# Variants of an antibody Fv modelled against a bacterial LigA domain protein

The starting design is an antibody Fv that sits against the helices and loops of a bacterial extradiol ring-cleavage dioxygenase LigAB LigA subunit domain-containing protein. All structures and binding outcomes here are computed, and none comes from an assay.

Target: MTDIDKALLDPTSVFKTPEDVLKAHDLTREQKIEILRRWEYDARELQVADDESMTGGSNNLLQRVLESLSALGYVPDPDKEPPTMQG

Starting design: VH: EVQLVESGGGLVQPGRSLRLSCTASGFTFRKALMSWVRQAPGKGLEWVAEISKYGSITHTEYAESVKGRFTISRDDSKSIVYLQMNSLRTEDTALYYCTRQQLGTDRSKGYHYFAMDVWGKGTTVTVSS VL: DIQMTQSPSSVSASVGDRVTITCRASQSLGSSLNWYQQKPGKAPKLLIYAASRLQSGVPSRFSGSGSGTDFTLTISSLQPEDFASYFCQQLDYIPITFGGGTKVEME

In silico complex, binder last:
């Protein structure tokens, strides 16, 4: 059983990779999105630090997080909702 | 107009293979979360598999009843979803629908919801001796 | 897996009748439940999403309610084109699951 509160606080304490969030079948799709959005925030903080040191490793993490969010159908701009679900 | 058109169904013997195709039009296919849902004669709906793809990530999920035998895949250049069905069994006999899943956002409550908002007409698979 | 228990399995009704179909989930879904209509020989059609929101083009005689584990689809005044099967669905959890269906047929 996934510790959702721990995952939302620090995703890396619960999941090894962003793709592992997608495969966590005890989570709802909404919970997966929230965990990955927290991970995106954390990965962007690491990207800033790595850019200052000029290492290349952190770009892969942020890209994987963003791709995992997209695999759930997540749209980063909430004003661009799909037309068939507008109500 | 958004459309999904399935093809590739037929009559096959148990143990054989078929590949179903679903041709999509009228929307940005490469960003879509696509699914197969089947309906045995006179029965309800059973989800079979789903696929999404973005950049280097392809995410697939399968119903337990088909895992290891069926493979979902997609060709974004042709806007086609495939279902490769191996080791077919009589209980796989059904009308197979291709569907699109859409994500919506409730901005007032800050949460998301999903629905299968577009369905094809289906293609029939009959597995019989 | 989330089991979706739908009742009744069938109902005989006349034009003008109020029809109520229920769906019970084995775990709480919040408001994340969908309803589909399937006419004989046709593909399912989305009617209601997020428990109570009408899909575009769906007549206002259809309504949905409920949250958590108990959900209801209501047709306030049955029309001839409403004789069909109705399915509830959750897709928050994998595997995606449907209710067993309710066939609404002419009395």
């Amino acid at each position: 059983m996934t510790d959702i509160d721990k995952a939302l606080l620090d995703p890396t304490s619960v999941f090894k990779t962003p793709e592992d969030v997608l495969k966590a079948h005890d989570l709802t799709r909404e919970q997966k999105i929230e965990i990955l959005r927290r991970w995106e925030y954390d990965a962007r903080e690491l990207q800033v630090a790595d850019d200052e040191s000029m290492t290349g490793g952190s770009n892969n993490l942020l890209q994987r997080v963003l791709e995992s969010l997209s695999a759930l159908g997540y749209v980063p701009d909430p004003d661009k909702e799909p037309p068939t679900m507008q109500g | 107009e958004v459309q999904l058109v399935e093809s590739g169904g037929g009559l096959v013997q148990p143990g054989r293979s078929l590949r179903l195709s679903c041709t999509a039009s009228g929307f940005t296919f490469r960003k879509a979360l696509m699914s197969w849902v089947r309906q045995a004669p006179g029965k309800g709906l059973e989800w079979v598999a789903e696929i999404s793809k973005y950049g280097s990530i392809t995410h697939t999920e399968y119903a337990e009843s088909v895992k290891g035998r069926f493979t979902i895949s997609r060709d974004d250049s042709k806007s086609i979803v495939y279902l490769q069905m191996n080791s077919l069994r009589t209980e796989d006999t059904a009308l197979y629908y291709c569907t699109r899943q859409q994500l919506g956002t409730d901005r007032s409550k800050g949460y998301h919801y999903f629905a299968m908002d577009v369905w094809g007409k289906g293609t029939t698979v009959t597995v019989s001796s | 897996d989330i089991q979706m228990t739908q009742s009744p399995s069938s109902v005989s009704a006349s034009v003008g009748d109020r029809v109520t179909i229920t769906c019970r989930a084995s775990q709480s879904l919040g408001s994340s439940l969908n309803w589909y209509q399937q006419k004989p020989g046709k593909a399912p059609k989305l009617l209601i999403y997020a428990a109570s929101r009408l899909q575009s083009g769906v007549p206002s005689r259809f309504s949905g309610s409920g949250s958590g584990t108990d959900f209801t689809l209501t047709i306030s005044s049955l029309q001839p084109e409403d004789f069909a099967s109705y399915f509830c669905q959750q897709l928050d959890y994998i595997p995606i699951t449907f209710g067993g269906g309710t066939k609404v047929e002419m009395e």

Residues are numbered sequentially along each chain, not by an antibody scheme. CDR-H2 lies against target E19, L22, E67, S70 and A71, while CDR-L3 follows the target from H25 to R29. CDR-H3 covers target E30, I33 and L72 to Y74, and reaches E81 and M85. Target R29 forms a salt bridge with heavy E50 and hydrogen bonds with heavy Q101 and the backbone of light L91 and D92. Each trial mutates the parent, meaning the best design so far, and is compared with it.

Trial 1. The mutation is Y to R at heavy position 113 in CDR-H3, where the tyrosine rests against target M85. The change seems to hurt predicted binding, and the parent stays. The arginine cannot be placed reliably, but a charged side chain is plausibly a poorer partner for methionine than an aromatic ring.

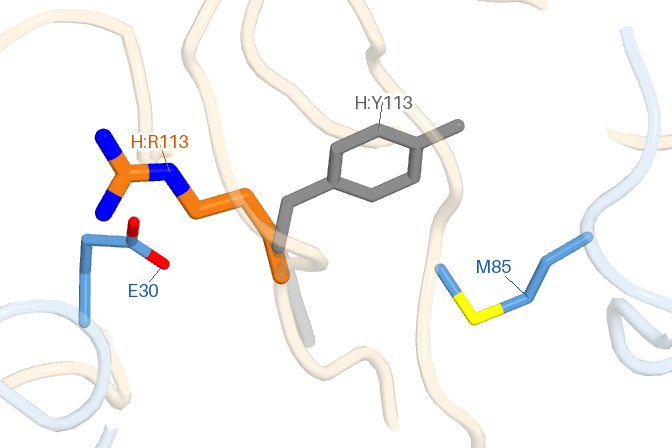
Y to R at heavy position 113, overlaid on the parent's pose near target E30 and M85, with the old side chain gray, the new one orange and target residues blue. Here and below, any dashes link polar atoms that lie close in one sampled model; some don't hold up in repeat predictions, and the text doesn't count them.

Trial 2. Two heavy mutations come together, Q to S at position 102 and H to S at position 112. The glutamine grazes target T84 and M85, while the histidine hydrogen-bonds to target E30 and lies against I33 and Y74. With both serines, the binder is predicted to grip the target worse. Its pose is uncertain. Serine is probably too small to replace the histidine, although the two effects are not separated.

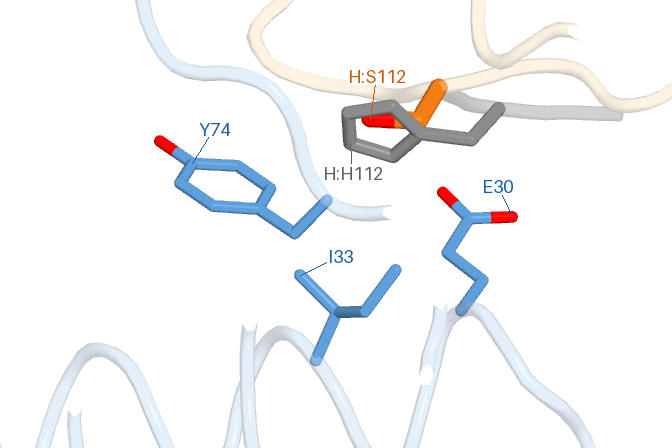
H to S at heavy position 112, with target E30, I33 and Y74.

Trial 3. The mutation is H to Y at heavy position 59 in CDR-H2, where the histidine contacts target L22. In comparison to the parent, the variant shows a gain in predicted affinity and becomes the new parent. The tyrosine meets the same leucine, and its larger ring may cover that nonpolar side chain better.

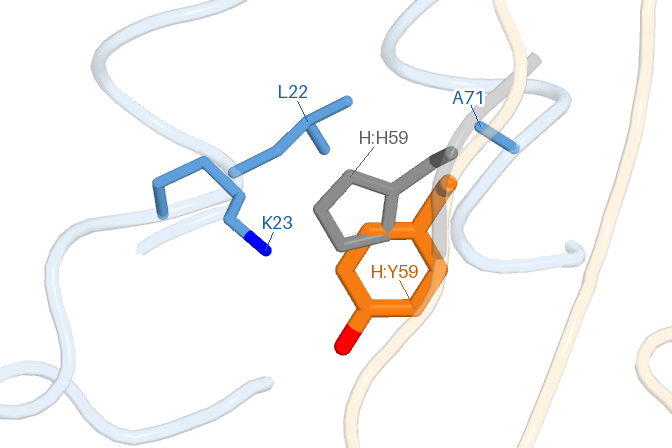
H to Y at heavy position 59, with target L22, K23 and A71.

Trial 4. The mutation is L to Y at light position 91 in CDR-L3, where the leucine lies against target R29 and hydrogen-bonds to it through the backbone. The change appears to weaken modelled binding. The tyrosine only brushes R29, and heavy H112 loses a hydrogen bond to target E30. Heavy E61 and light Y93 also lose packing against target H25 and L27, respectively, suggesting that the bulky ring unsettles the surrounding interface.

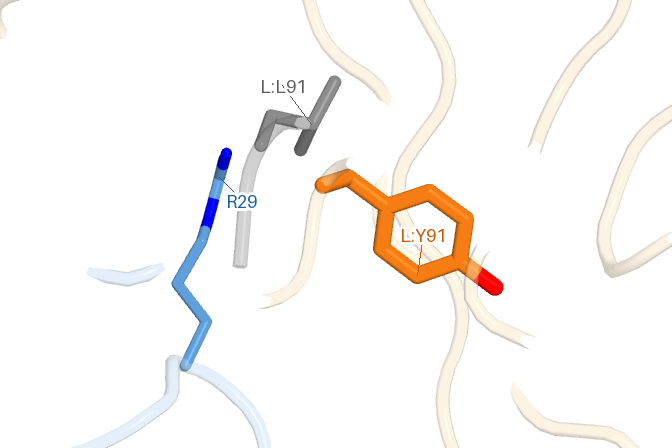
L to Y at light position 91, with target R29.

Trial 5. A reversion of Y to H at heavy position 59, beside target L22, is paired with Y to S at light position 93, whose ring covers target L27 and T28. With this pair, the binder is expected to hold the target far less well. No reliable pose emerges. The reversion undoes an earlier gain, and serine probably adds to the cost by leaving the target loop uncovered.

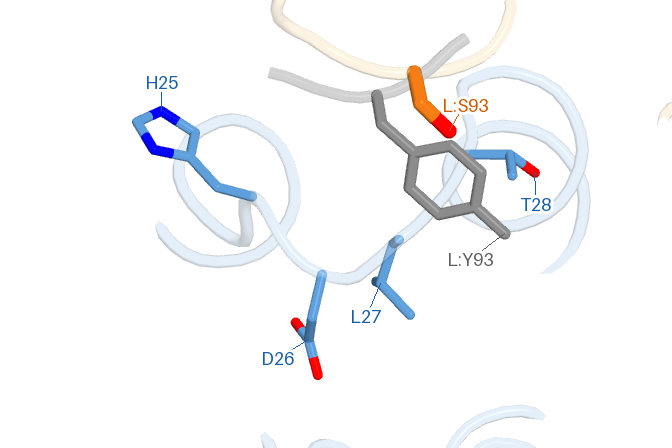
Y to S at light position 93, with target H25 to T28.

Trial 6. The mutation is I to V at heavy position 57 in CDR-H2, where the isoleucine touches target E19, E67 and S68. Relative to the parent, predicted affinity is about the same, and the parent is retained. Valine reaches the same residues, so the extra carbon of isoleucine seems to add little.

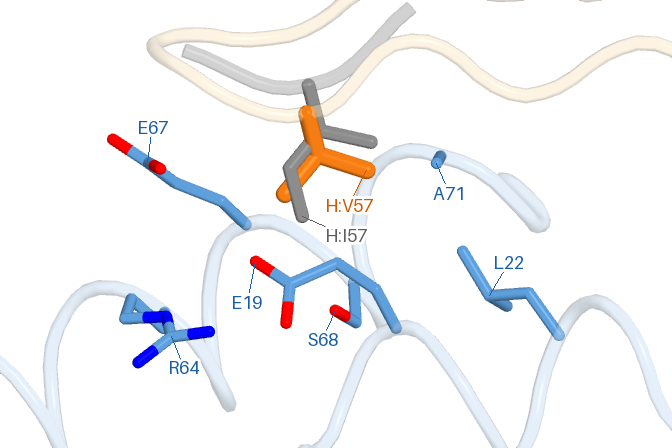
I to V at heavy position 57, with nearby target residues including E19, E67 and S68.

Trial 7. The heavy chain takes S to V at position 52 and Y to N at position 111. The serine sits against target A71 and hydrogen-bonds to its backbone, whereas the tyrosine scarcely reaches target E30. Together the changes seem to hurt predicted binding greatly. Neither new residue can be located with confidence. Valine has no hydroxyl for that bond and may crowd A71, but the asparagine could also contribute.

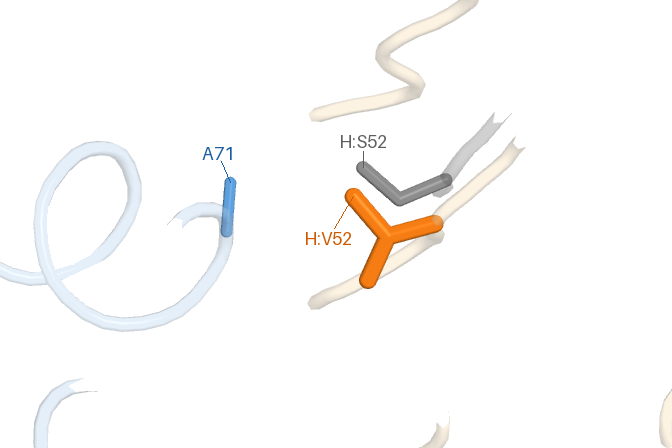
S to V at heavy position 52, with target A71.

Trial 8. The heavy mutations are Y to Q at position 54, which leans on target E67 and S70, and G to I at position 104, which has no lasting target contact. With both, the binder is predicted to grip the target better, and both are carried forward. The glutamine keeps the tyrosine's partners and adds target A71, while the isoleucine makes no steady contact. The gain may reflect a closer fit to the helix, a stiffer CDR-H3, or both.

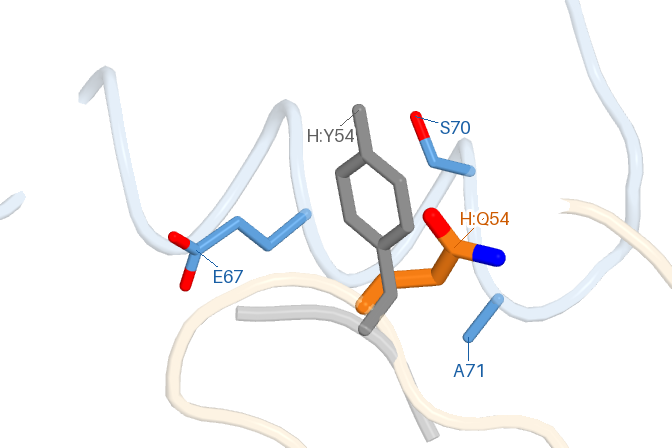
Y to Q at heavy position 54, with target E67, S70 and A71.

Trial 9. Q to R at heavy position 102 accompanies Y to N at light position 93. In this parent the glutamine has no steady target partner, and the tyrosine spans target D26, L27 and T28. Compared with the parent, the variant shows a large loss of computed affinity. Its contacts cannot be assigned reliably. Removing the ring from the target loop is a plausible cause, though the added charge may also matter.

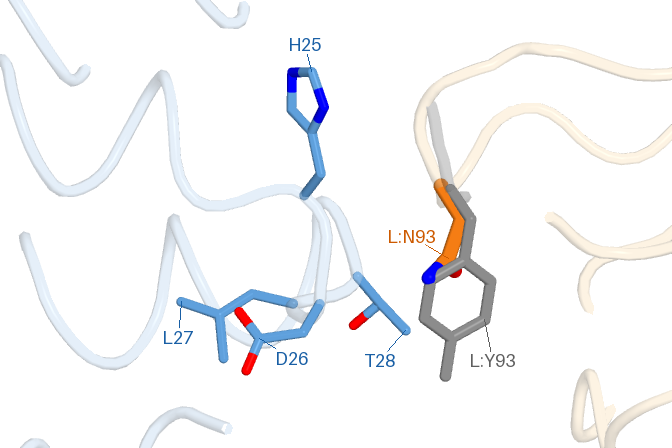
Y to N at light position 93, overlaid on the parent's pose, with target H25 to T28.

Trial 10. The light chain takes D to Y at position 92 and I to T at position 94. The aspartate touches target T28 and shares a backbone hydrogen bond with R29, and the isoleucine rests on target H25. The pair appears to damage predicted binding severely. No dependable pose is obtained. A bulky ring might disturb the backbone pairing, and threonine offers the histidine less nonpolar surface.

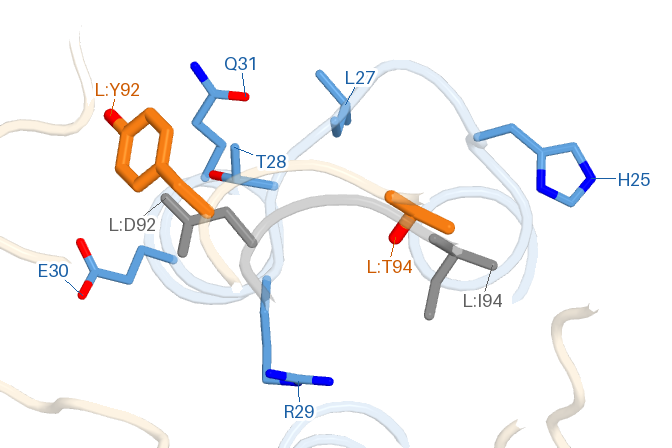
D to Y at light position 92 and I to T at light position 94, with target H25 and L27 to Q31.

Trial 11. Q to I at heavy position 101 is combined with I to V at light position 96. The glutamine hydrogen-bonds to target R29, which light I96 only skims. With these mutations, the modelled binder holds the target better and becomes the parent. Both new residues merely graze R29, and packing is lost between heavy Y59 and target K23 and between heavy F114 and target L72. The contacts do not explain the gain.

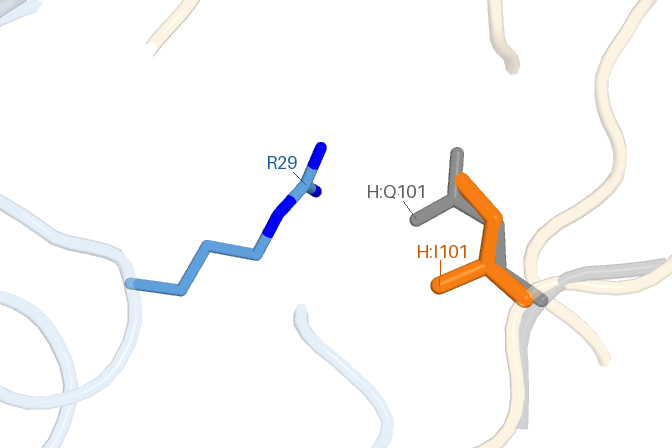
Q to I at heavy position 101, with target R29.

Trial 12. The mutation is I to N at heavy position 57, which lies against target E19, E67 and S68. Against the parent, the variant shows a loss of predicted affinity. The asparagine still touches E19 and E67 and hydrogen-bonds to target S68 and the R64 backbone, while heavy L33 and K53 gain contacts. However, heavy S52 loses its bond to target A71, and heavy Q54 leaves target S70 and A71. The new polar bonds seem to come at the expense of the neighbouring fit.

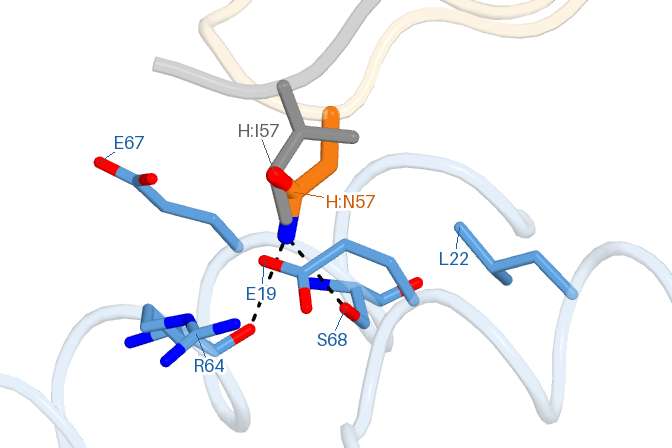
I to N at heavy position 57, with target E19, L22, R64, E67 and S68.

Trial 13. The heavy mutations are Y to H at position 59, beside target L22, and H to Y at position 112, which hydrogen-bonds to target E30 and touches I33 and Y74. The exchange seems to hurt computed binding. Both positions keep their packing, but the hydrogen bonds from position 112 disappear. Heavy T60 also loses its backbone bond to target K23, and heavy L103 parts from target Y74. Those losses may contribute, but the reversion at position 59 could itself explain the result.

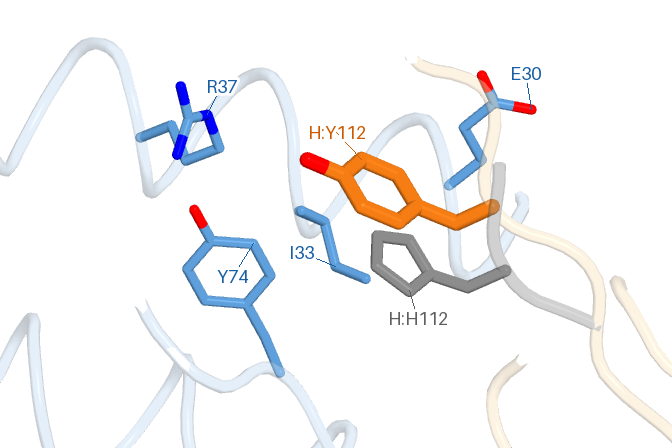
H to Y at heavy position 112, with target E30, I33, R37 and Y74.

Trial 14. The mutation is S to G at heavy position 52, where the serine hydrogen-bonds to the backbone of target A71. With glycine, the binder is predicted to grip the target worse. The pose shifts, the glycine hardly meets A71, and heavy Q54 and S56 lose contacts along that helix, although heavy K53 and Y59 gain some. The serine hydroxyl probably helps hold CDR-H2 in register.

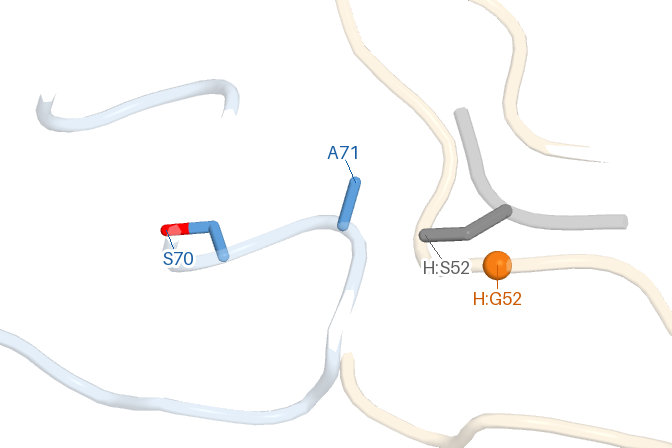
S to G at heavy position 52, with target S70 and A71.

Trial 15. R to K at heavy position 107 is paired with Y to R at light position 93. In this parent, heavy R107 forms salt bridges with target D77 and D79, and the tyrosine covers target D26 to T28. In comparison to the parent, modelled affinity falls. The lysine lies against target M85 instead of bridging the aspartates. Light R93 touches target T28 and bonds to the D26 backbone, and heavy T60 loses its bond to target K23. Either the lost salt bridges or the reduced loop packing could be responsible.

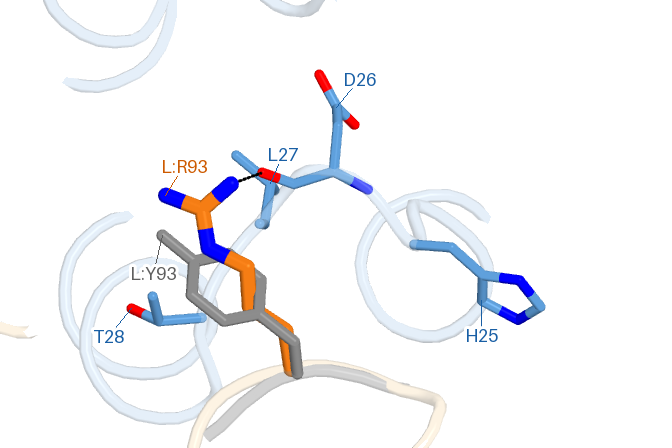
Y to R at light position 93, with target H25 to T28.

Trial 16. F to M at heavy position 114, whose ring sits on target R29 and I33, comes with Y to N at light position 93, over target D26 to T28. The changes seem to hurt predicted binding badly. Methionine keeps only R29, and asparagine just brushes T28. Heavy S56, T60 and E61 also lose contacts, while heavy Y59 gains target L72. Removing aromatic surface from both chains probably loosens the interface broadly.

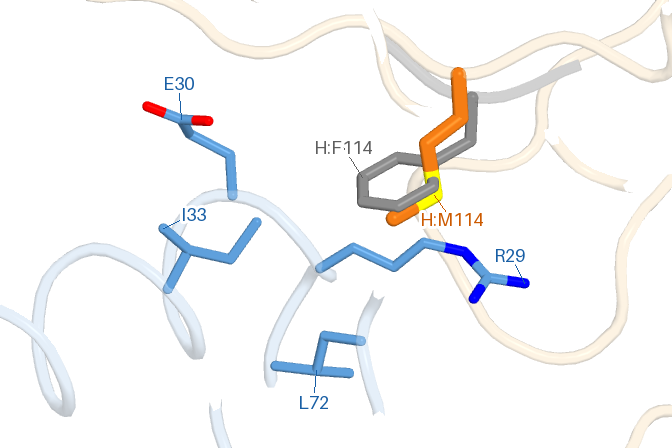
F to M at heavy position 114, with target R29, E30, I33 and L72.

Trial 17. The heavy chain takes L to G at position 103, which lies on target G73 and Y74, and R to V at position 107, which pairs with target D77 and D79. With both, the binder is expected to grip the target far worse. In a shifted pose, the glycine skims target G73 and V75, and the valine touches D77. Heavy T105 and F114 gain contacts while heavy T60 and light Y93 lose some. CDR-H3 appears to give up both a nonpolar anchor and its charge pairing.

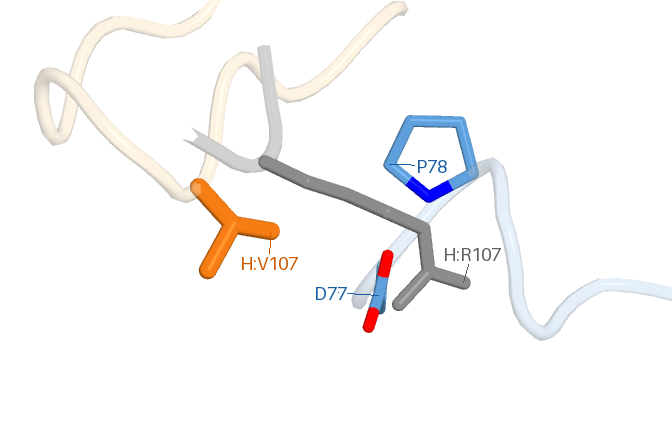
R to V at heavy position 107, with the parent overlaid on the variant's pose near target D77 and P78.

Trial 18. The mutation L to G at heavy position 103, over target G73 and Y74, is made alone. Relative to the parent, the variant shows a large loss of predicted affinity. The glycine scarcely reaches G73, the pose shifts, and heavy Q54, S56 and I57 lose contacts with target S70, E67 and S68, respectively. This mutation alone is enough for a large loss, suggesting that the leucine helps seat the whole Fv.

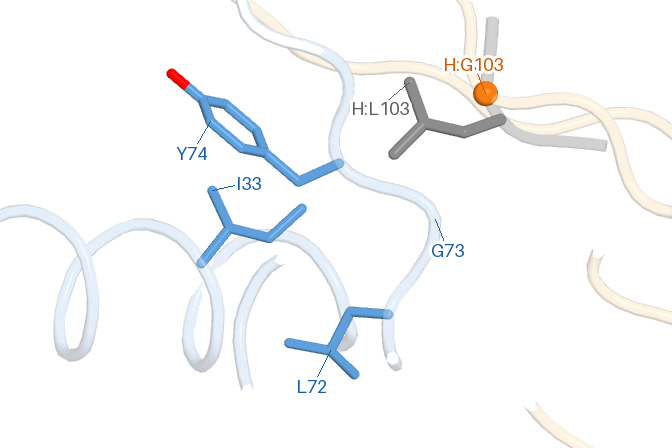
L to G at heavy position 103, with target I33, L72, G73 and Y74.

The best design is the variant from trial 11, which has a confidently modelled interface and is predicted to bind far better than the start. It carries Y to Q at position 54, H to Y at 59, Q to I at 101 and G to I at 104 in the heavy chain, and I to V at position 96 in the light chain.

Final design: VH: EVQLVESGGGLVQPGRSLRLSCTASGFTFRKALMSWVRQAPGKGLEWVAEISKQGSITYTEYAESVKGRFTISRDDSKSIVYLQMNSLRTEDTALYYCTRIQLITDRSKGYHYFAMDVWGKGTTVTVSS VL: DIQMTQSPSSVSASVGDRVTITCRASQSLGSSLNWYQQKPGKAPKLLIYAASRLQSGVPSRFSGSGSGTDFTLTISSLQPEDFASYFCQQLDYIPVTFGGGTKVEME

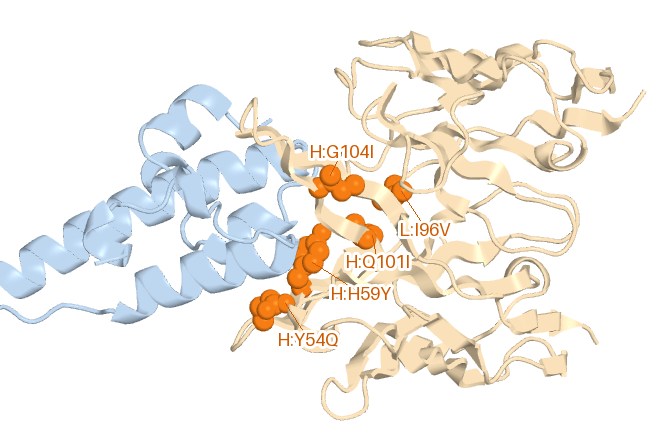
The final complex, with the target pale blue, the binder pale orange and side chains that differ from the start as orange spheres.

For this target, predictions on single mutations favor leucine over glycine at heavy 103, against target G73 and Y74, and tyrosine over histidine at heavy 59, against target L22. Along the target helix bearing E67 to A71, they favor a small hydrogen-bonding serine at heavy 52 and a branched nonpolar residue, isoleucine or valine, at heavy 57. Target R29 is held by acidic heavy E50 and the CDR-L3 backbone, with leucine preferred to tyrosine at light 91.

Paired mutations give less certain support to aromatic rings at light 93, over target D26 to T28, and at heavy 114, over target R29 and I33. The same holds for histidine at heavy 112, facing target E30, and arginine at heavy 107, facing target D77 and D79. Heavy Q54 with I104, and heavy I101 with light V96, are supported only as pairs. The predictions disfavor trimming the anchoring side chains, adding bulk to CDR-L3 beside target R29, and replacing packing residues with asparagine at heavy 57 or arginine at heavy 113.